Side-chain replacements in a nanobody designed against a DUF1840 protein

The target is a DUF1840 domain-containing protein from Alcaligenaceae: MIVTFRSKAAGAVIMLGEHAKPLLELAGKPSDIAGGTRGVFTPEQLGEAIRRIEAALGNERDPQFDETDPVEKEKAARYVGLKQRAFPLLDMLRKAHEQQVNVTWES

The starting binder is a nanobody (VHH) of 123 residues: EVQLVESGGGLVQPGRSLTLSCAASGFSISNRVVGWYRQAPGKQRELVAAILGSSLTYADSVKGRFTISRDNAKNSIYLQMNSLRPEDTALYYCAIFEVEPGPSGYKILEEYWGQGTQVTVSS

Co-folded model of the target and the binder:
Amino acid sequence: MIVTFRSKAAGAVIMLGEHAKPLLELAGKPSDIAGGTRGVFTPEQLGEAIRRIEAALGNERDPQFDETDPVEKEKAARYVGLKQRAFPLLDMLRKAHEQQVNVTWES
Amino acid sequence: EVQLVESGGGLVQPGRSLTLSCAASGFSISNRVVGWYRQAPGKQRELVAAILGSSLTYADSVKGRFTISRDNAKNSIYLQMNSLRPEDTALYYCAIFEVEPGPSGYKILEEYWGQGTQVTVSS
Repeated sequence: MIVTFRSKAAGAVIMLGEHAKPLLELAGKPSDIAGGTRGVFTPEQLGEAIRRIEAALGNERDPQFDETDPVEKEKAARYVGLKQRAFPLLDMLRKAHEQQVNVTWES
Repeated sequence: EVQLVESGGGLVQPGRSLTLSCAASGFSISNRVVGWYRQAPGKQRELVAAILGSSLTYADSVKGRFTISRDNAKNSIYLQMNSLRPEDTALYYCAIFEVEPGPSGYKILEEYWGQGTQVTVSS
């Protein structure tokens, strides 16, 4: 699946559903909503969503890779951390919170 | 002028097949995110299938029955629909997104939608 995030406060963002669902769950959505076809963060929900994602970023530990193993070295080169994965949504949530508008998503 | 023209819809019996086509003009579909969406009466629009980079993705309800493809030389996108069911009845839309790629997401710069082609699956 692909998921499209939209807000009046920011340009829209598309990502793979496998990337979007974990971020929505971190932001406080139940798994059936995070894996569903659409949803919303209302202005009242944005502050908590931002705090939840920011807390998860503060607790992230990068995976350890054995750089002497060619398979592990390739995994390390391809790793994309939670901060990079979360940034497009977090940026949108922050802008929407500042302007007090919705963030919506759909598949 | 950018235009998307869908075709291939119609009335078919359950179990039959249809191929939807979307011809783009005014821009190249190369390196764009492309997809098919559908909207049934009284329901919200939903994603059916999409191509994002090298990834193909499908809604669970159509996986194994539908196949999305693109032909960059013909500037066209296709949806092969097999084993059609009454619940597949909907207006099917072609969508194309011009994007700025990122590590785990794409910023949409422009989006283009067709007018839709009706698919009706009925006995």

The site centres on the target's strands, which present hydrophobic Ile2, Ile14 and Leu16 and charged Arg6, Arg38 and Glu106. It extends to a helix carrying Gln84 and Arg85. The nanobody's CDR2 lies against target Met1, Ile2 and Leu16, while CDR3 pairs its backbone with target Ala12 and Ile14 and reaches both Arg6 and the helix. Framework residues meet target Arg38, Glu106 and both ends of the target chain.

Residues are numbered sequentially along each chain, without an antibody numbering scheme. All structures and binding outcomes here are computational estimates, and none has been measured. Each step is compared with the baseline, the best design up to that point.

The first step, P103G, replaces a CDR3 proline that rests against target Gln84. Predicted binding is about the same, and the starting design remains the baseline. Gly103 makes no steady contact with the target, and the salt bridge from binder Arg45 to target Glu106 also disappears. Neither contact appears decisive in this setting.

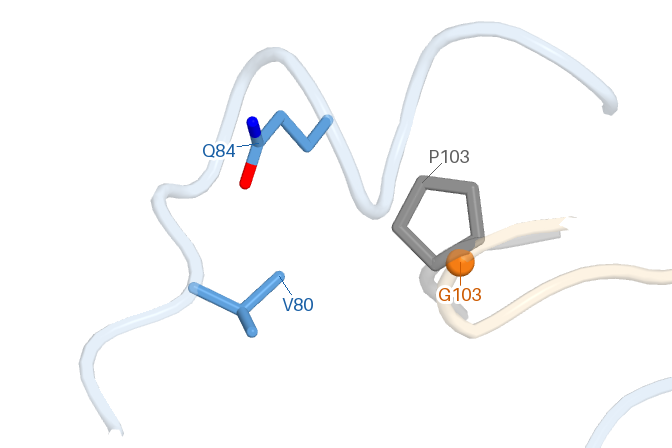
P103G near target Val80 and Gln84, with the old side chain in gray, the new residue in orange and target residues in blue. Here and below, any dashes link polar atoms that lie close in one sampled model; the text follows the consensus of the predictions, so the two can differ.

In CDR2, L52R replaces a leucine that lies against target Ile2 and Leu16. The modelled interaction gets much weaker, so Leu52 stays. The variant cannot be placed on the target with confidence. A likely reason is that arginine brings a long, charged side chain to a hydrophobic patch that offers little compensation for the water it must shed.

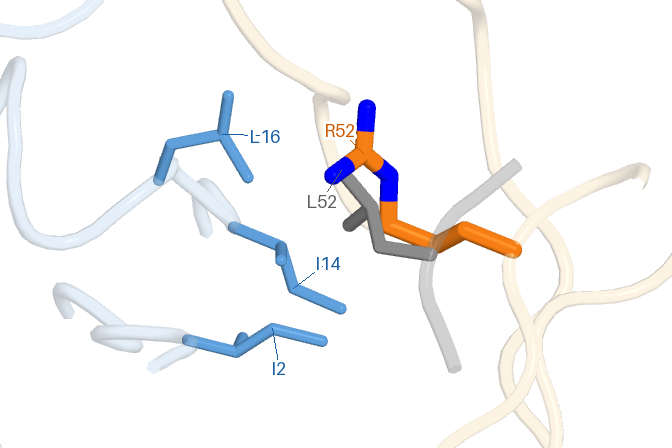
L52R beside target Ile2, Ile14 and Leu16.

F97P changes the CDR3 phenylalanine whose ring contacts target Ile14. The variant is a poorer predicted binder and is set aside. No reliable binding arrangement emerges for it. Proline removes the broad aromatic surface and a backbone hydrogen-bond donor, so it may both uncover Ile14 and distort the base of the loop.

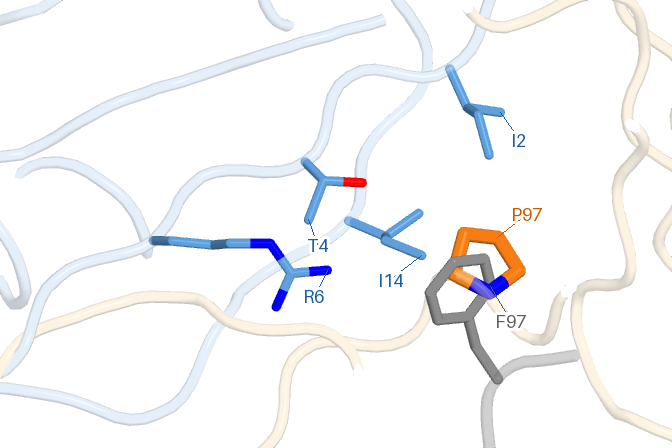
F97P laid onto the earlier design's pose, with target Ile2, Thr4, Arg6 and Ile14.

E111Y replaces the CDR3 glutamate that forms a salt bridge with target Arg6. Predicted binding is far weaker, and Glu111 is retained. The variant's position on the target is uncertain. Tyrosine is bulky and neutral, which suggests that losing the negative charge opposite Arg6 is at least part of the cost.

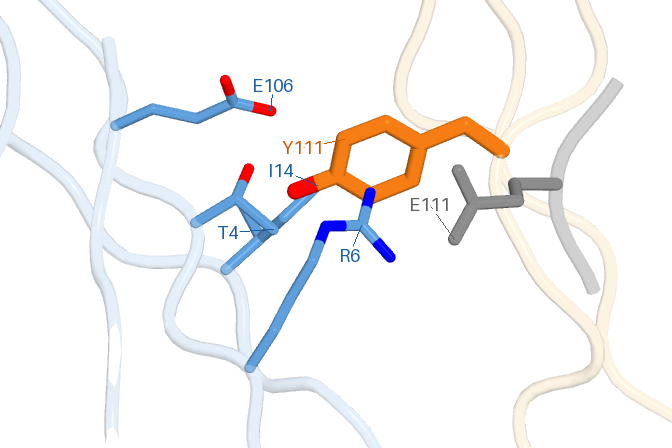
E111Y laid onto the earlier design's pose, with target Thr4, Arg6, Ile14 and Glu106.

N31G removes a CDR1 asparagine side chain that has no steady contact with the target. The modelled interaction is essentially unchanged, and the replacement is not carried forward. Gly31 makes no lasting contact either, consistent with a position that contributes little to the interface.

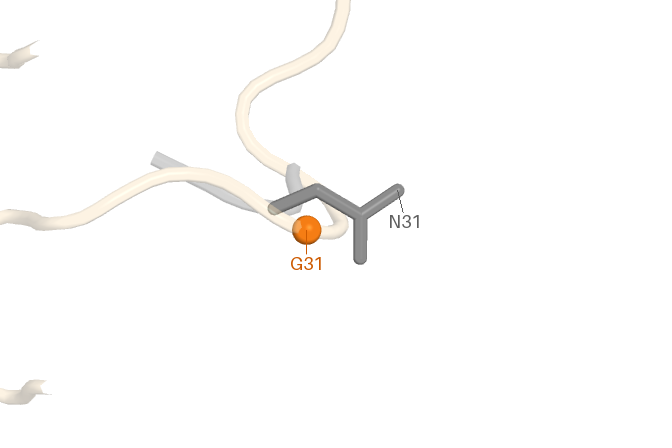
N31G, with no target residue close enough to be drawn.

E111D shortens the binder's acidic partner for target Arg6 by one methylene group. The result is a much poorer predicted binder, so the baseline stands. The model finds no dependable placement for this variant. Since aspartate keeps the charge, the salt bridge probably depends on the reach of glutamate as well.

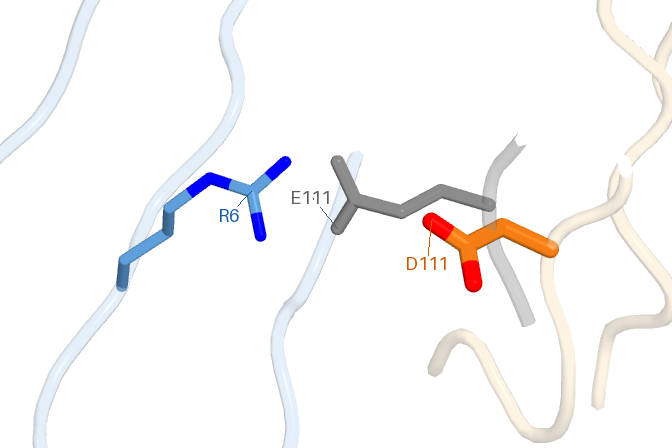
E111D with target Arg6.

A59L enlarges a CDR2 alanine that only grazes target Met1. Predicted binding stays about level, and Ala59 is kept. Leu59 has no persistent contact with the target, so its extra hydrophobic surface apparently goes unused.

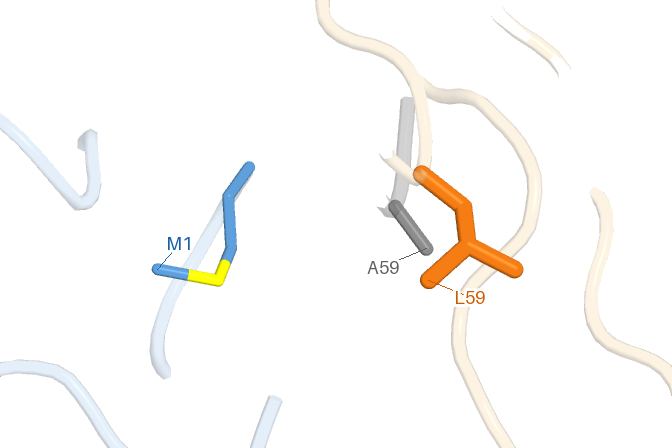
A59L near target Met1.

S55T adds a methyl group to a CDR2 serine that lightly brushes target Leu16. The modelled interaction gets stronger, and this variant becomes the baseline. Thr55 now sits against Leu16. Threonine keeps the hydroxyl while adding a little nonpolar surface, which plausibly suits a position at the edge of the hydrophobic patch.

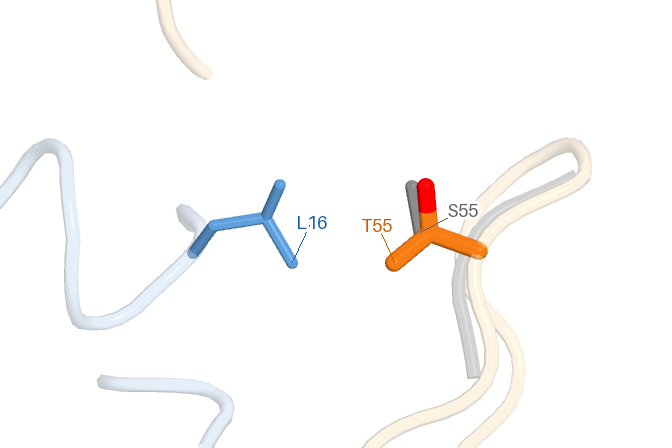
S55T beside target Leu16.

In CDR3, S104G removes a serine side chain that leans on target Arg85 and hydrogen-bonds to its backbone. Predicted binding is stronger, and Gly104 joins Thr55 in the baseline. The glycine makes only glancing contact with target Met15, Gln84, Arg85 and Pro88, so direct contacts do not explain the gain. Glycine may let the loop turn with less strain or fit more easily beside the helix, outweighing the lost hydrogen bond.

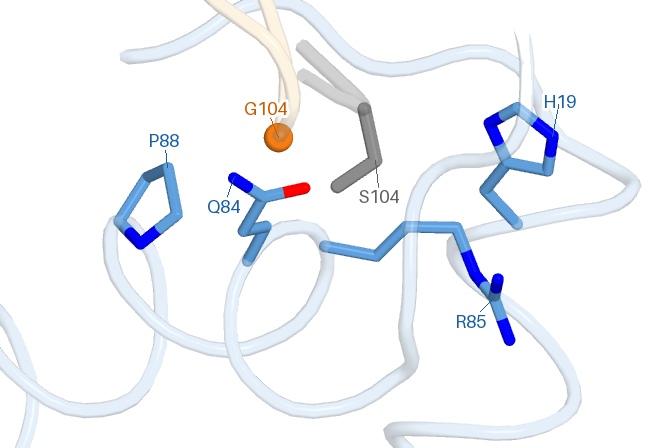
S104G among target His19, Gln84, Arg85 and Pro88.

L56I exchanges a CDR2 leucine, which has no steady target contact, for its isomer. The variant is about as good a predicted binder as the baseline and is not adopted. Ile56 likewise does not engage the target, and binder Leu47 loses its packing against target Ser107. Side-chain branching at position 56 seems to matter little.

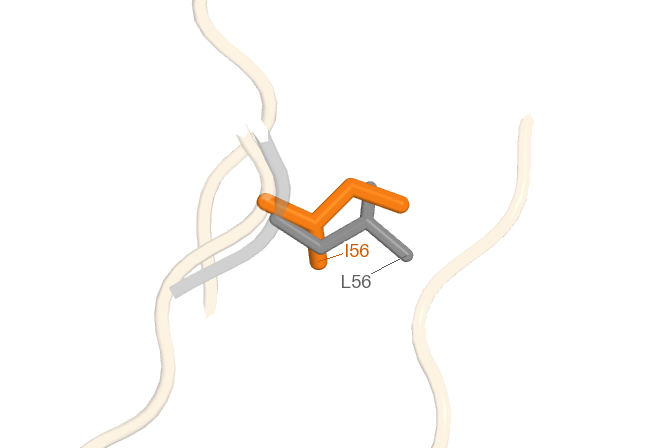
L56I, with no target residue near enough to be shown.

G104N puts an amide side chain on the CDR3 glycine that skims target Met15, Gln84, Arg85 and Pro88. The modelled interaction gets far weaker, so Gly104 remains. Asn104 presses against Gln84 and Pro88, and binder Thr55 contacts target Leu16 more firmly than in the current baseline. These added contacts do not account for the loss. Because glycine is favored over both serine and asparagine, a side chain here may crowd the helix or restrict the loop's backbone.

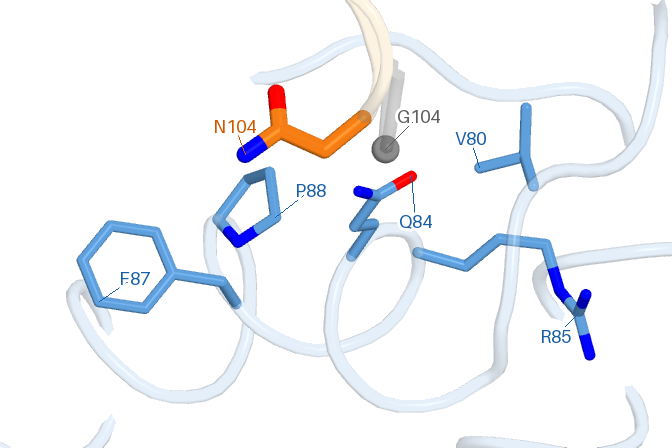
G104N among target Val80, Gln84, Arg85, Phe87 and Pro88.

E111D is now made on the baseline carrying Thr55 and Gly104, where Glu111 still pairs with target Arg6. Predicted binding is again much weaker, and glutamate stays. Asp111 scarcely reaches Arg6 and forms no salt bridge, while binder Ala59 loses a contact it makes with target Met1 in the baseline. This supports the inference that the acid must be long enough to meet the arginine.

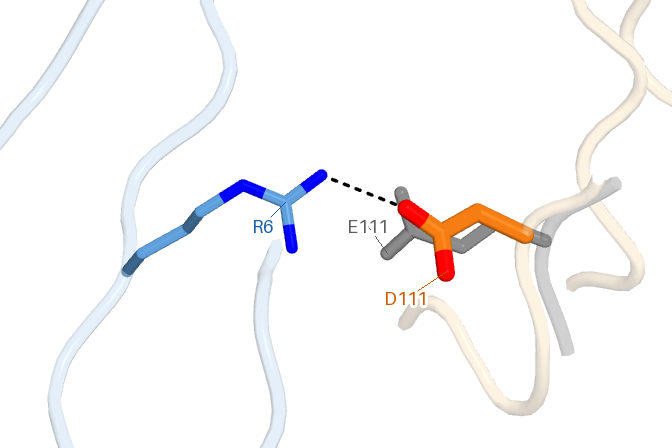
E111D in the Thr55 and Gly104 background, with target Arg6.

V33I extends by one carbon a CDR1 valine that is in marginal contact with target Ile2 and Ile14. The variant is a better predicted binder and becomes the baseline, keeping Thr55 and Gly104. Ile33 settles against target Ile14, which binder Phe97 and Ile108 also contact. The added carbon probably fills a small hydrophobic gap while preserving valine's branching next to the backbone.

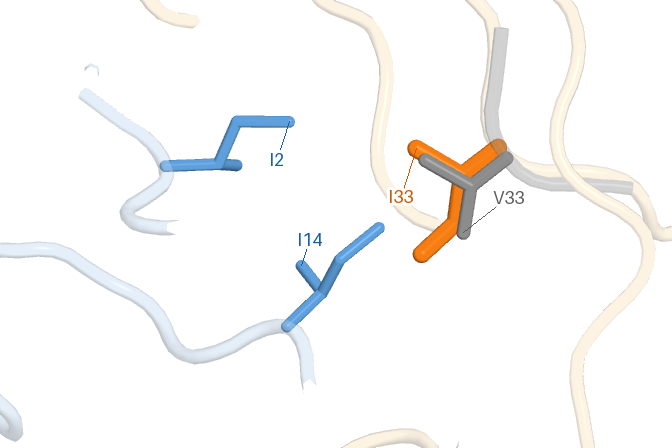
V33I beside target Ile2 and Ile14.

L52K puts lysine in place of the CDR2 leucine, which in this baseline rests on target Leu16. The modelled interaction gets weaker, and the replacement is dropped. Lys52 still contacts Leu16, but packing is lost between binder Leu47 and target Ile2, and between binder Ala59 and target Met1. Lysine's hydrocarbon stem may partly stand in for leucine, while its charge, like that of arginine, is likely a poor match for this patch.

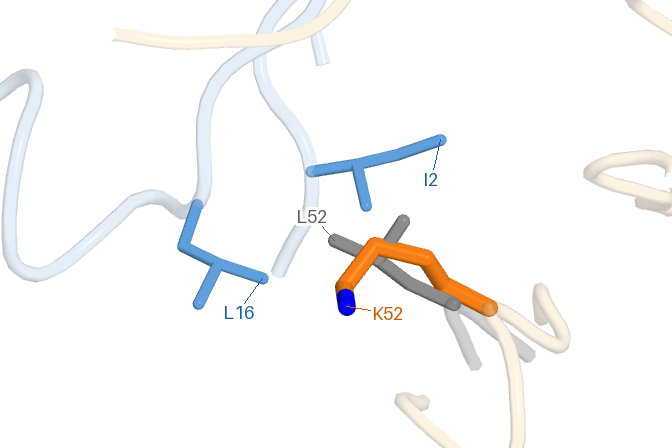
L52K beside target Ile2 and Leu16.

I33L moves the branch point of the CDR1 side chain that lies on target Ile14. Predicted binding is far weaker, so Ile33 is retained. Leu33 still touches Ile14, but the CDR2 contacts rearrange. Binder Leu52 shifts from target Leu16 to Ile2, and binder Ala50 and Ala59 lose target Ile2 and Met1, respectively. Leucine and isoleucine are the same size, so the likely cause is a shape that disturbs the neighboring packing.

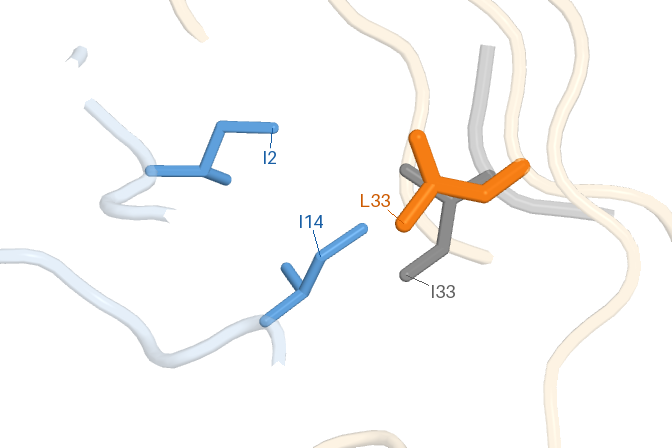
I33L beside target Ile2 and Ile14.

F97K replaces the CDR3 ring that covers target Ile14 with a flexible, positively charged side chain. This gives a much poorer predicted binder, and Phe97 stays. Lys97 gives up the Ile14 contact and lies close to target Arg6, while binder Leu52 gains a contact with target Ile2. Repulsion between the two positive charges probably adds to the loss of aromatic packing, a loss shared with the proline variant.

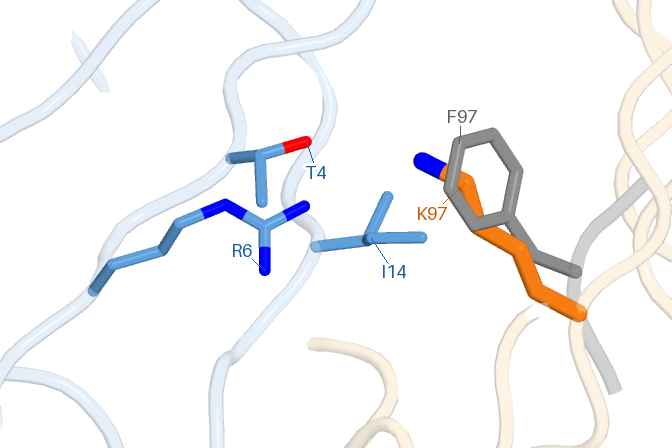
F97K with target Thr4, Arg6 and Ile14.

L52W places a large aromatic side chain where the CDR2 leucine meets target Leu16. The modelled interaction gets weaker, and the baseline is unchanged. Trp52 spreads over target Ile2, Ile14, Met15 and Leu16. In CDR3, Tyr106 gains contact with target Met15 and Lys107 forms a salt bridge with target Asp91, but Pro103 leaves target Gln84. The broader contact does not explain the decline, though the CDR3 changes suggest that the bulky ring pushes the binder into a less favorable fit.

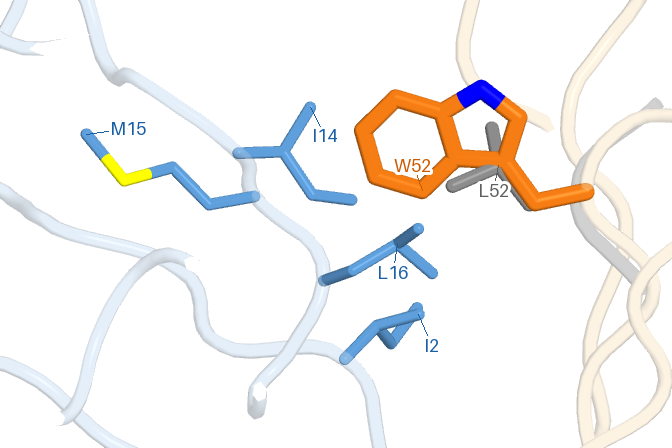
L52W among target Ile2, Ile14, Met15 and Leu16.

The best design of the series carries V33I, S55T and S104G. It is a far better predicted binder than the start, and its interface is modelled with confidence. Its sequence is: EVQLVESGGGLVQPGRSLTLSCAASGFSISNRIVGWYRQAPGKQRELVAAILGSTLTYADSVKGRFTISRDNAKNSIYLQMNSLRPEDTALYYCAIFEVEPGPGGYKILEEYWGQGTQVTVSS

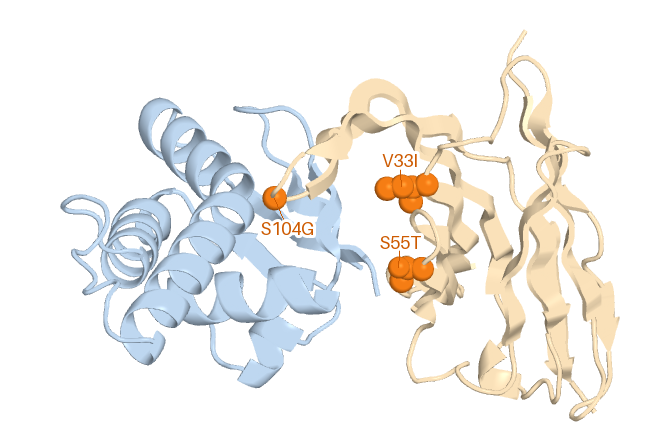
The whole final complex, with the target in pale blue, the binder in pale orange and the side chains that differ from the start as orange spheres.

The predictions favor a binder that covers target Ile2, Ile14 and Leu16 with closely fitting nonpolar groups. On the binder, this means isoleucine at 33 and phenylalanine at 97 against Ile14, leucine at 52 against Leu16, and threonine over serine nearby at 55. They also favor glutamate at 111, with both the charge and the length to pair with target Arg6, and glycine at 104 beside the target helix.

The final model also keeps contacts from binder positions that are never varied here, so their individual importance is untested. Binder Tyr106 and Ile108 form backbone hydrogen bonds with target Ile14 and Ala12, and binder Ala50 and Thr57 rest on target Ile2 and Met1. In the framework, Gln44 and Arg45 hold target Arg38, Arg45 pairs with target Glu106, and Leu47 meets both ends of the target chain.

The replacements tried at binder positions 31, 56, 59 and 103 make little predicted difference. The predictions disfavor positive charge at 52 or 97, proline at 97, tryptophan at 52, leucine at 33, asparagine at 104, and aspartate or tyrosine at 111. Across this site, they favor side chains of matching shape and reach over those that simply touch more of the target.